# Side-chain substitutions in a minibinder against phosphoribosylpyrophosphate synthetase

The target was phosphoribosylpyrophosphate synthetase from Chitinophagaceae.

Target sequence: MKSFPTLIDALADVKSRGYTEDFSVEPSCLYCGDLDLRLYPEEFHIDEVYRFEEDSNPEDSAVLYAISSSTGVKGTLVDGYGAYAENMNFELAKKLSTHGSQN

Starting binder sequence: PPMTPEERLVRAAFISALVKAMAIAKKLKKAEEVKERIKKIKRENDPRTLEEVAAVFKQYIKAIEEALQ

Co-folded model of the target and the binder:
């Protein structure tokens, strides 16, 4: 598992490995604007998670998710300190919050 | 609401067709114009069978071919 000094370094690396789409959060799914495509929780996998905290301001913290689907969609989701959590339904929030620890 | 196995297959095929068409479109000189046309075709279709997915894919290919002219 790699680590990176900054979000920008992690984004560059993850995108270089084919995670080139950009995701945003909708209440029940992830939205990919470049494809105008929605992926629901059962349709994607969280391959990697990177967490970044700013020394002087926790509100500048971010989480980077590298996400893929069996249908060939690969992209990133950047979430500033859980800012998307209030916009999600339970199933989506559970999947994003349970990286690596729930099975 | 749960999808049947057939509905899941059709949806997966529909997404795969979109991804393939977009991968081709990204390489074109008019990439952004063609990608917008493909998105419009996608929004205007709700295929319920593999045959209907194939028909949508033909529309994507036609949009790509017109941009090559």
């Amino acid at each position: 598992m790699k680590s990176f000094p900054t979000l920008i370094d992690a984004l560059a690396d993850v995108k270089s490995r084919g995670y080139t789409e950009d995701f945003s959060v909708e209440p029940s799914c992830l939205y990919c604007g470049d494809l105008d495509l929605r992926l629901y929780p059962e349709e994607f996998h969280i391959d990697e998670v990177y967490r970044f905290e700013e020394d002087s301001n926790p509100e500048d913290s971010a989480v980077l998710y590298a996400i893929s689907s069996s249908t060939g969609v690969k992209g990133t989701l950047v979430d500033g300190y859980g800012a998307y959590a209030e916009n999600m339904n339970f199933e989506l929030a559970k999947k994003l919050s349970t990286h690596g620890s729930q099975n | 609401p749960p999808m049947t196995p057939e509905e899941r297959l059709v949806r997966a095929a529909f997404i795969s067709a979109l991804v393939k068409a977009m991968a081709i479109a990204k390489k074109l000189k008019k990439a952004e114009e063609v990608k917008e046309r493909i998105k419009k075709i996608k929004r205007e279709n709700d295929p319920r069978t593999l045959e209907e997915v194939a028909a949508v894919f033909k529309q994507y290919i036609k949009a790509i071919e017109e941009a090559l002219q």

All structures and binding outcomes described here were computed, and none was measured.

## 1. K39N

K39N, in the binder's second helix, appeared in the prediction to impair binding severely. Lys39 had hydrogen-bonded to the backbone of target Gly33 and lain against Asp34, Leu35 and Asp36. With asparagine, the binder could not be placed reliably. A short, neutral amide probably lacked the reach and charge suited to this acidic stretch. The starting design remained the template.

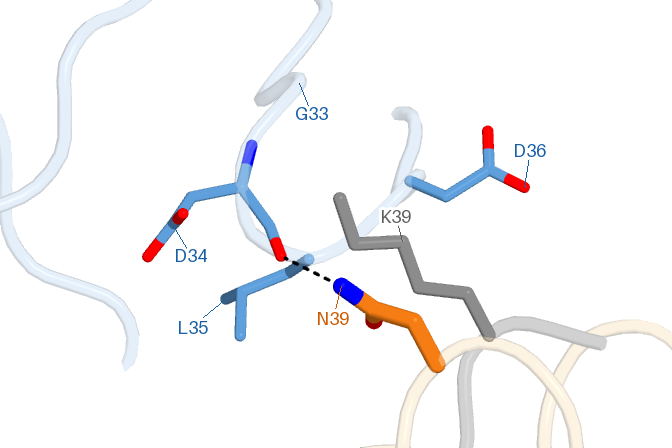
K39N beside target Gly33, Asp34, Leu35 and Asp36, with the old side chain in gray, the new one in orange and target residues in blue. Throughout, dashed lines are the polar contacts of just the one model drawn; the text goes by what most predictions agree on, which may be fewer bonds.

## 2. K42R

Upon K42R, the modelled complex formed less readily. Lys42, a turn further along the second helix, had donated a hydrogen bond to the backbone of target Asp36 and rested against Leu37. Arginine preserved the charge yet gave no dependable binding geometry, which suggested that the shape of the side chain also mattered. Lysine was retained.

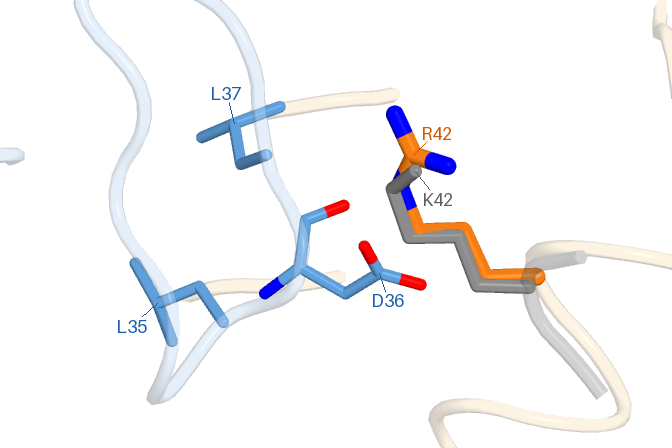
K42R with target Leu35, Asp36 and Leu37.

## 3. R11H

The R11H variant was predicted to bind far more weakly than the template. From the first helix, Arg11 had formed a salt bridge with target Glu43, packed against it and Tyr40, and hydrogen-bonded to the backbone of target Arg38. Histidine, shorter and mostly uncharged, presumably could not supply that combination. No convincing complex emerged, and the substitution was dropped.

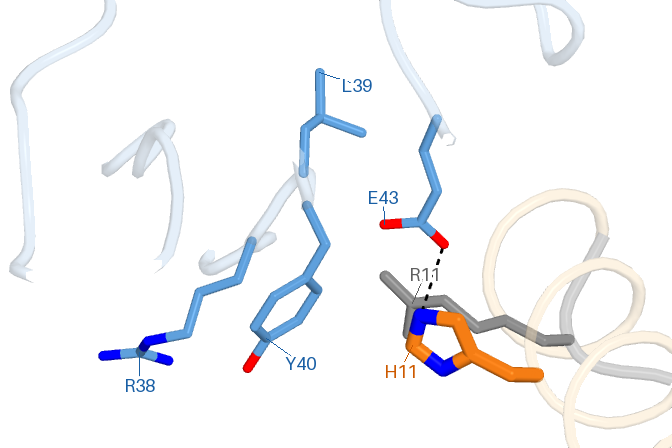
R11H with target Arg38, Leu39, Tyr40 and Glu43.

## 4. K39R

With K39R, binding was expected to increase relative to the template. The binder's hydrogen bond moved from the backbone of target Gly33 to that of Asp34, and Arg39 also made a salt bridge with the Asp34 carboxylate. Of the lysine's packing contacts, only that with target Asp36 persisted. The broad guanidinium group could engage backbone and side chain together, which plausibly outweighed the lost packing. This variant became the template.

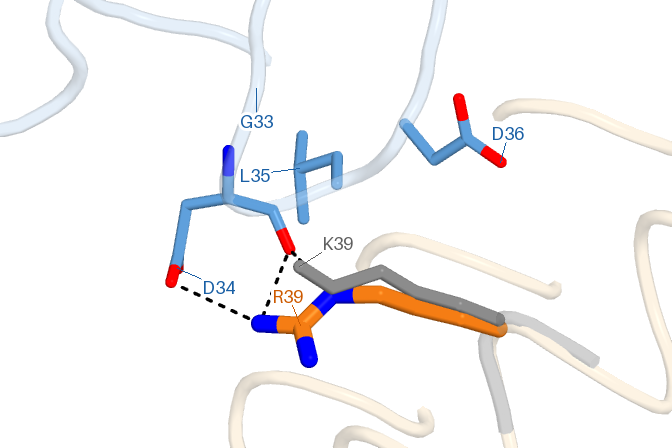
K39R alongside the target segment from Gly33 to Asp36.

## 5. K35L

K35L appeared to weaken predicted binding sharply. In the binder's second helix, Lys35 had formed a salt bridge with target Asp34, and the leucine variant had no well-defined placement. Leucine offered nothing to a carboxylate, so the lysine's charge seemed to be needed even with binder Arg39 engaging the same aspartate. The template kept Lys35.

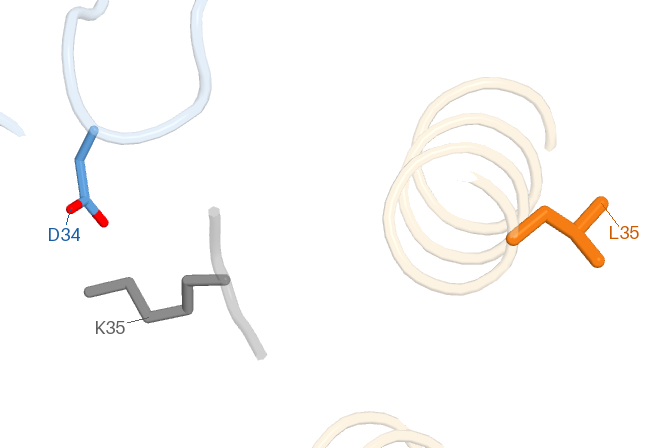
K35L near target Asp34, with the variant superimposed on the template's pose.

## 6. K42M

Upon K42M, the complex was computed to form much less readily. Methionine resembles the hydrocarbon stem of lysine and might have covered target Leu37, but it could not donate the hydrogen bond to the Asp36 backbone. The binder's position became uncertain, suggesting that a flexible nonpolar chain was not enough without the charged tip. The template was unchanged.

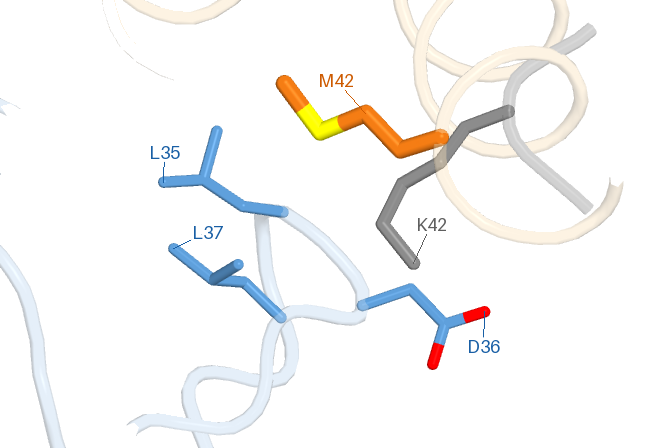
K42M next to target Leu35, Asp36 and Leu37.

## 7. I15V

The binder carrying I15V was predicted to bind more weakly than the template. Val15, in the first helix, touched target Leu37 and Thr71 just as isoleucine had, so the contacts alone did not explain the decline. Being smaller by a methylene group, valine may have filled the space less snugly. Isoleucine stayed.

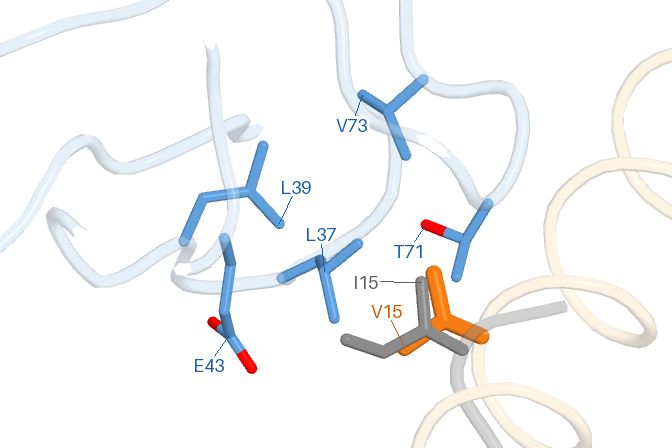
I15V among target Leu37, Leu39, Glu43, Thr71 and Val73.

## 8. K42Y

Once K42Y was introduced, binding was expected to fall far below that of the template. No trustworthy pose remained in which to look for the lysine's contacts with target Asp36 and Leu37. Taken with arginine and methionine, the bulky, neutral tyrosine suggested that this site favored a slender chain and a positive tip together. Lys42 was again retained.

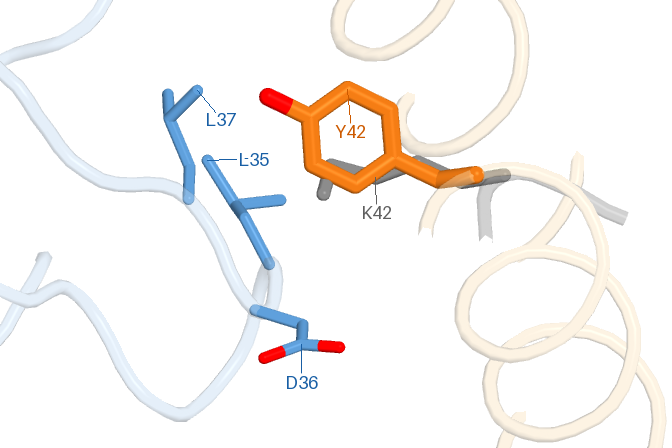
K42Y beside target Leu35, Asp36 and Leu37.

## 9. K26R

K26R appeared to improve binding in the model. Lys26, in the first helix, had paired with target Glu21. Arginine kept that salt bridge and also reached target Asp34, joining binder Lys35 and Arg39 around that carboxylate. Its greater length and wider charged group probably allowed it to span the acidic side chains. The substitution was carried forward alongside K39R.

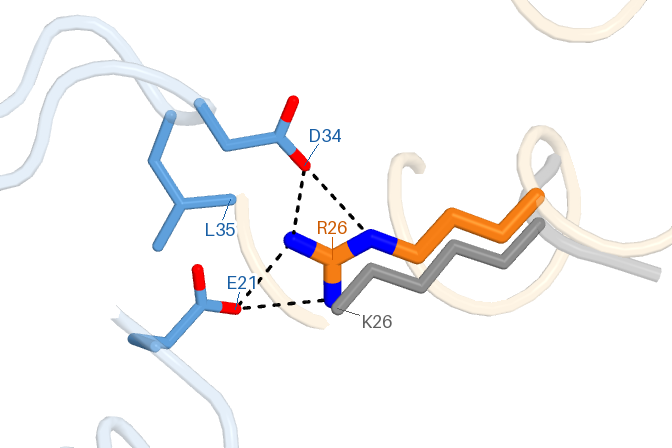
K26R with target Glu21, Asp34 and Leu35.

## 10. R11Y

Upon R11Y, the predicted complex formed less readily. Tyr11 lay against target Thr71, giving up the arginine's contacts with Glu43 and the Arg38 backbone. Elsewhere, binder Leu18 shifted from target Leu37 to Leu35, while binder Lys35 and Arg39 gained packing against target Asp34. The new packing apparently did not repay the loss of the salt bridge and hydrogen bond, and Arg11 was kept.

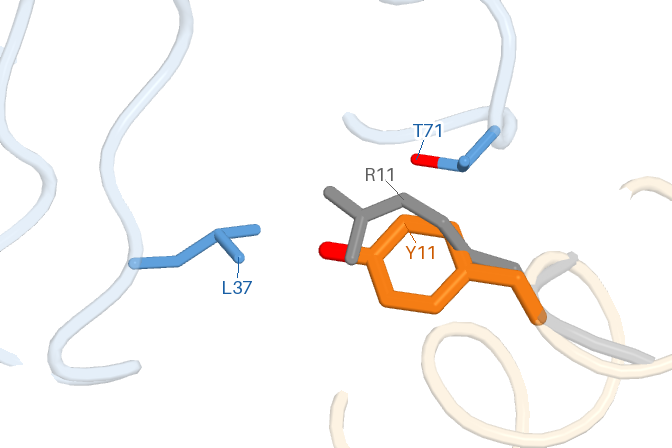
R11Y with target Leu37 and Thr71, the template binder being overlaid on the variant's pose.

## 11. R39L

The R39L variant was computed to bind much more weakly than the template. The new leucine found a nonpolar partner in target Leu35, but the salt bridge and backbone hydrogen bond to Asp34 disappeared, as did the packing against Asp36. Binder Leu18 and Lys42 also lost contact with target Leu37. Arg39 therefore seemed to help seat its neighbors, and it remained in the template.

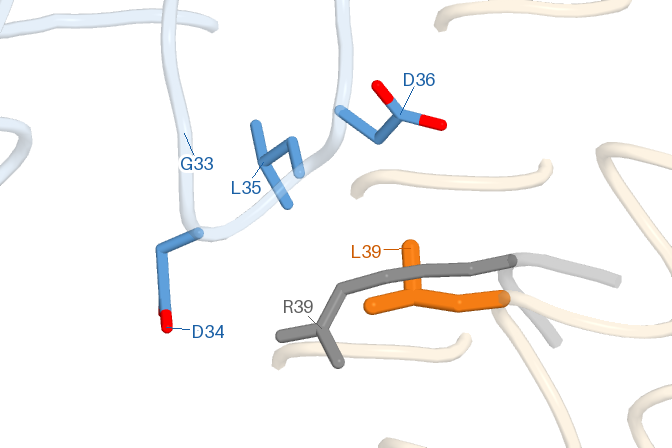
R39L against target Gly33, Asp34, Leu35 and Asp36.

## 12. S16I

With S16I in place, binding was expected to rise relative to the template. Ser16, in the first helix, had only grazed target Thr71, whereas isoleucine packed against it. The larger hydrocarbon side chain probably extended the nonpolar patch formed by binder Ile15, which met the same threonine. S16I joined K26R and K39R in the template.

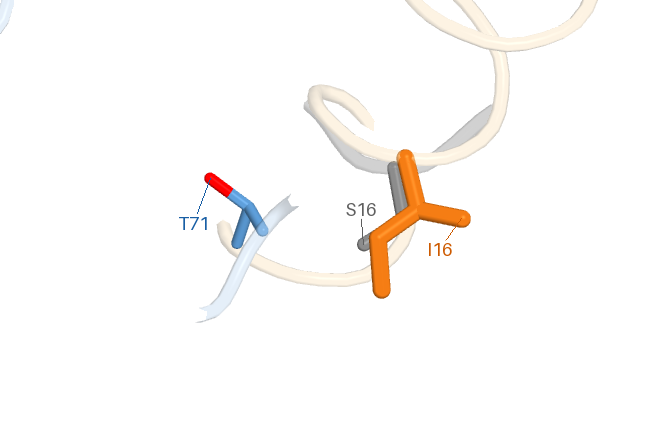
S16I beside target Thr71.

## 13. R26F

R26F appeared to impair modelled binding greatly. The salt bridges from Arg26 to target Glu21 and Asp34 were lost, and the binder docked differently, with Phe26 against target Lys15, Ser16 and Thr20. The ring's contacts thus belonged to another arrangement altogether, suggesting that a positive charge here had helped set the binder's orientation. The substitution was not kept.

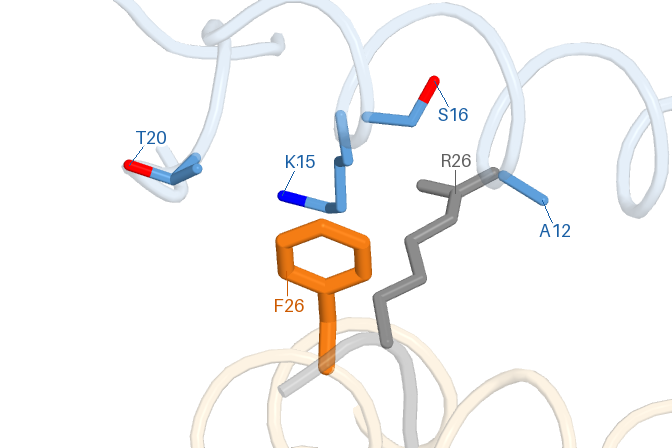
R26F with target Ala12, Lys15, Ser16 and Thr20, the template binder being overlaid on the variant's pose.

## 14. R11P

Upon R11P, the complex was predicted to form far less readily. Proline made no persistent contact with the target, where arginine had held Glu43 and the Arg38 backbone. Binder Leu18 and Lys42 also came away from target Leu37. Lacking a backbone amide hydrogen, proline may have disturbed the first helix in addition to removing the polar contacts. The template retained Arg11.

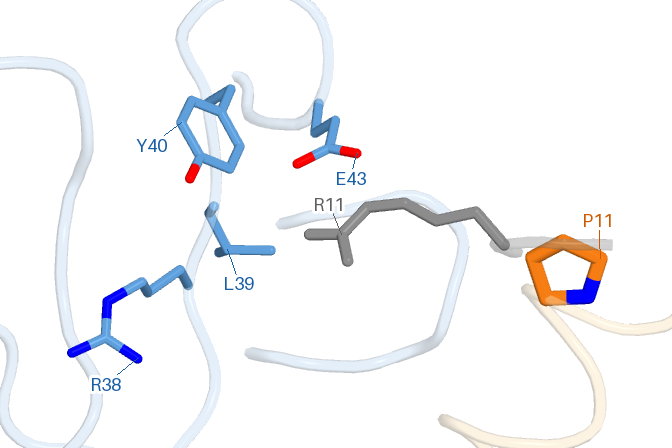
R11P near target Arg38, Leu39, Tyr40 and Glu43.

## 15. R39E

The binder with R39E had a much weaker predicted affinity than the template. Glutamate put a negative charge where arginine had engaged target Asp34 and lain against Asp36, and no reliable docking was obtained. Repulsion from these aspartates was a likely cause, consistent with lysine and arginine having fared better here than the neutral replacements. Arg39 stayed.

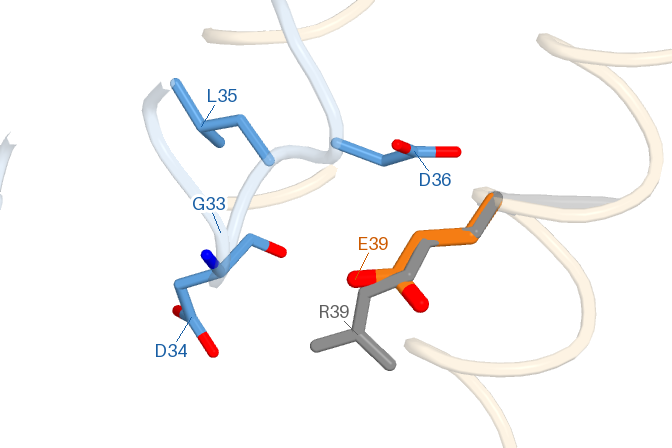
R39E beside target Gly33 to Asp36, with the variant superimposed on the template's pose.

## 16. L18W

Once L18W was made, binding was expected to decrease relative to the template. Leu18, in the first helix, had rested on target Leu37. Tryptophan instead packed against target Leu35 and hydrogen-bonded to its backbone. Meanwhile, binder Arg39 lost its packing against target Asp36, binder Arg43 its salt bridge to that aspartate, and binder Lys42 its contact with target Leu37. The large indole may have propped the second helix away from the target. Leucine was retained.

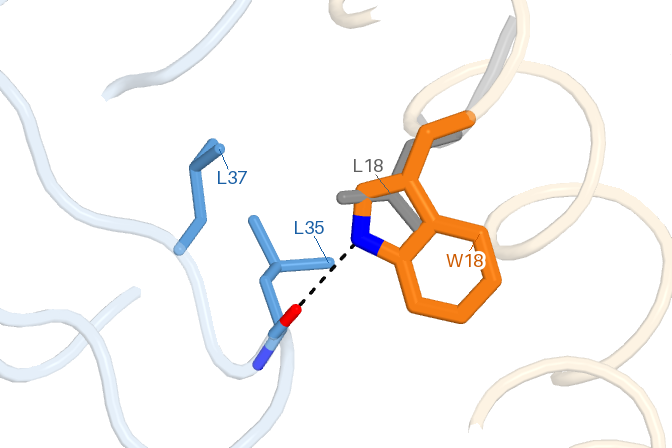
L18W with target Leu35 and Leu37.

## 17. M3K

M3K appeared to have essentially no effect on predicted binding. Met3, in the loop near the binder's amino terminus, had only brushed target Glu43, and lysine formed no lasting contact with the target. The position was probably too peripheral or mobile for a complementary charge to matter. The template kept methionine.

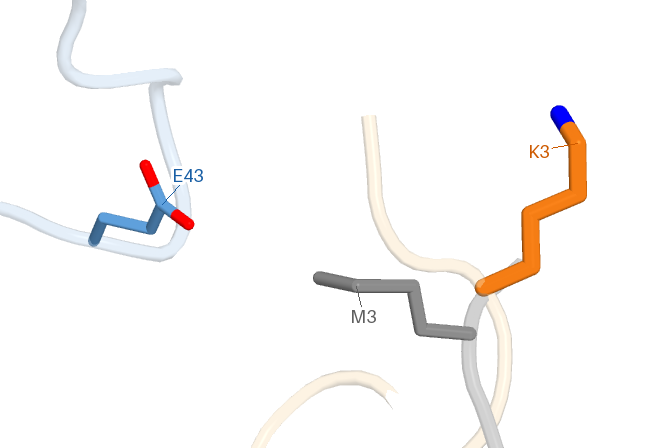
M3K and target Glu43.

## The final design and what the target favored

The best design combined S16I, K26R and K39R. It was predicted to bind far better than the starting design, and its interface was modelled with confidence.

Final binder sequence: PPMTPEERLVRAAFIIALVKAMAIARKLKKAEEVKERIRKIKRENDPRTLEEVAAVFKQYIKAIEEALQ

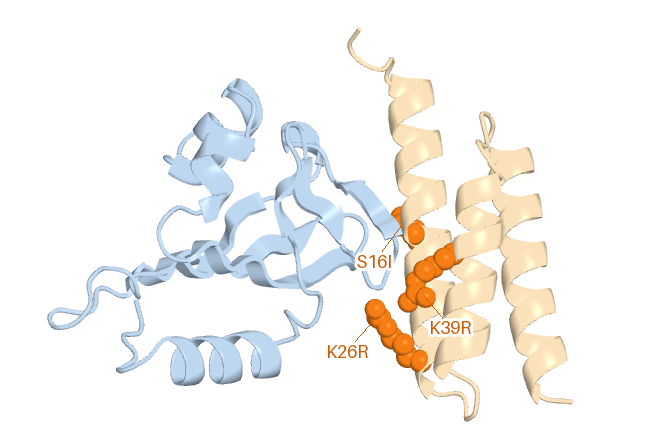
The whole final complex, with the target in pale blue, the binder in pale orange and the side chains changed by S16I, K26R and K39R as orange spheres.

The predictions favored long, positive side chains facing target Glu21, Asp34 and Asp36. Arginine did best at binder positions 26 and 39, where it added salt bridges to target Asp34, while lysine was preferred to leucine at 35 and to every alternative tried at 42, including arginine. Binder Arg11, engaging target Glu43 and the Arg38 backbone, likewise outperformed its replacements. Binder Arg43 paired with target Asp36 but was never varied.

Against target Leu37 and Thr71, the predictions favored medium-sized aliphatic side chains: isoleucine at binder positions 15 and 16, and leucine at 18. Binder Met22, also never varied, covered target Leu35. The models argued against removing or reversing the positive interface charges, shrinking Ile15, putting tryptophan at 18 or placing proline at 11. New contacts tended to help when the surrounding interface survived, and were a poor trade when established contacts elsewhere were lost.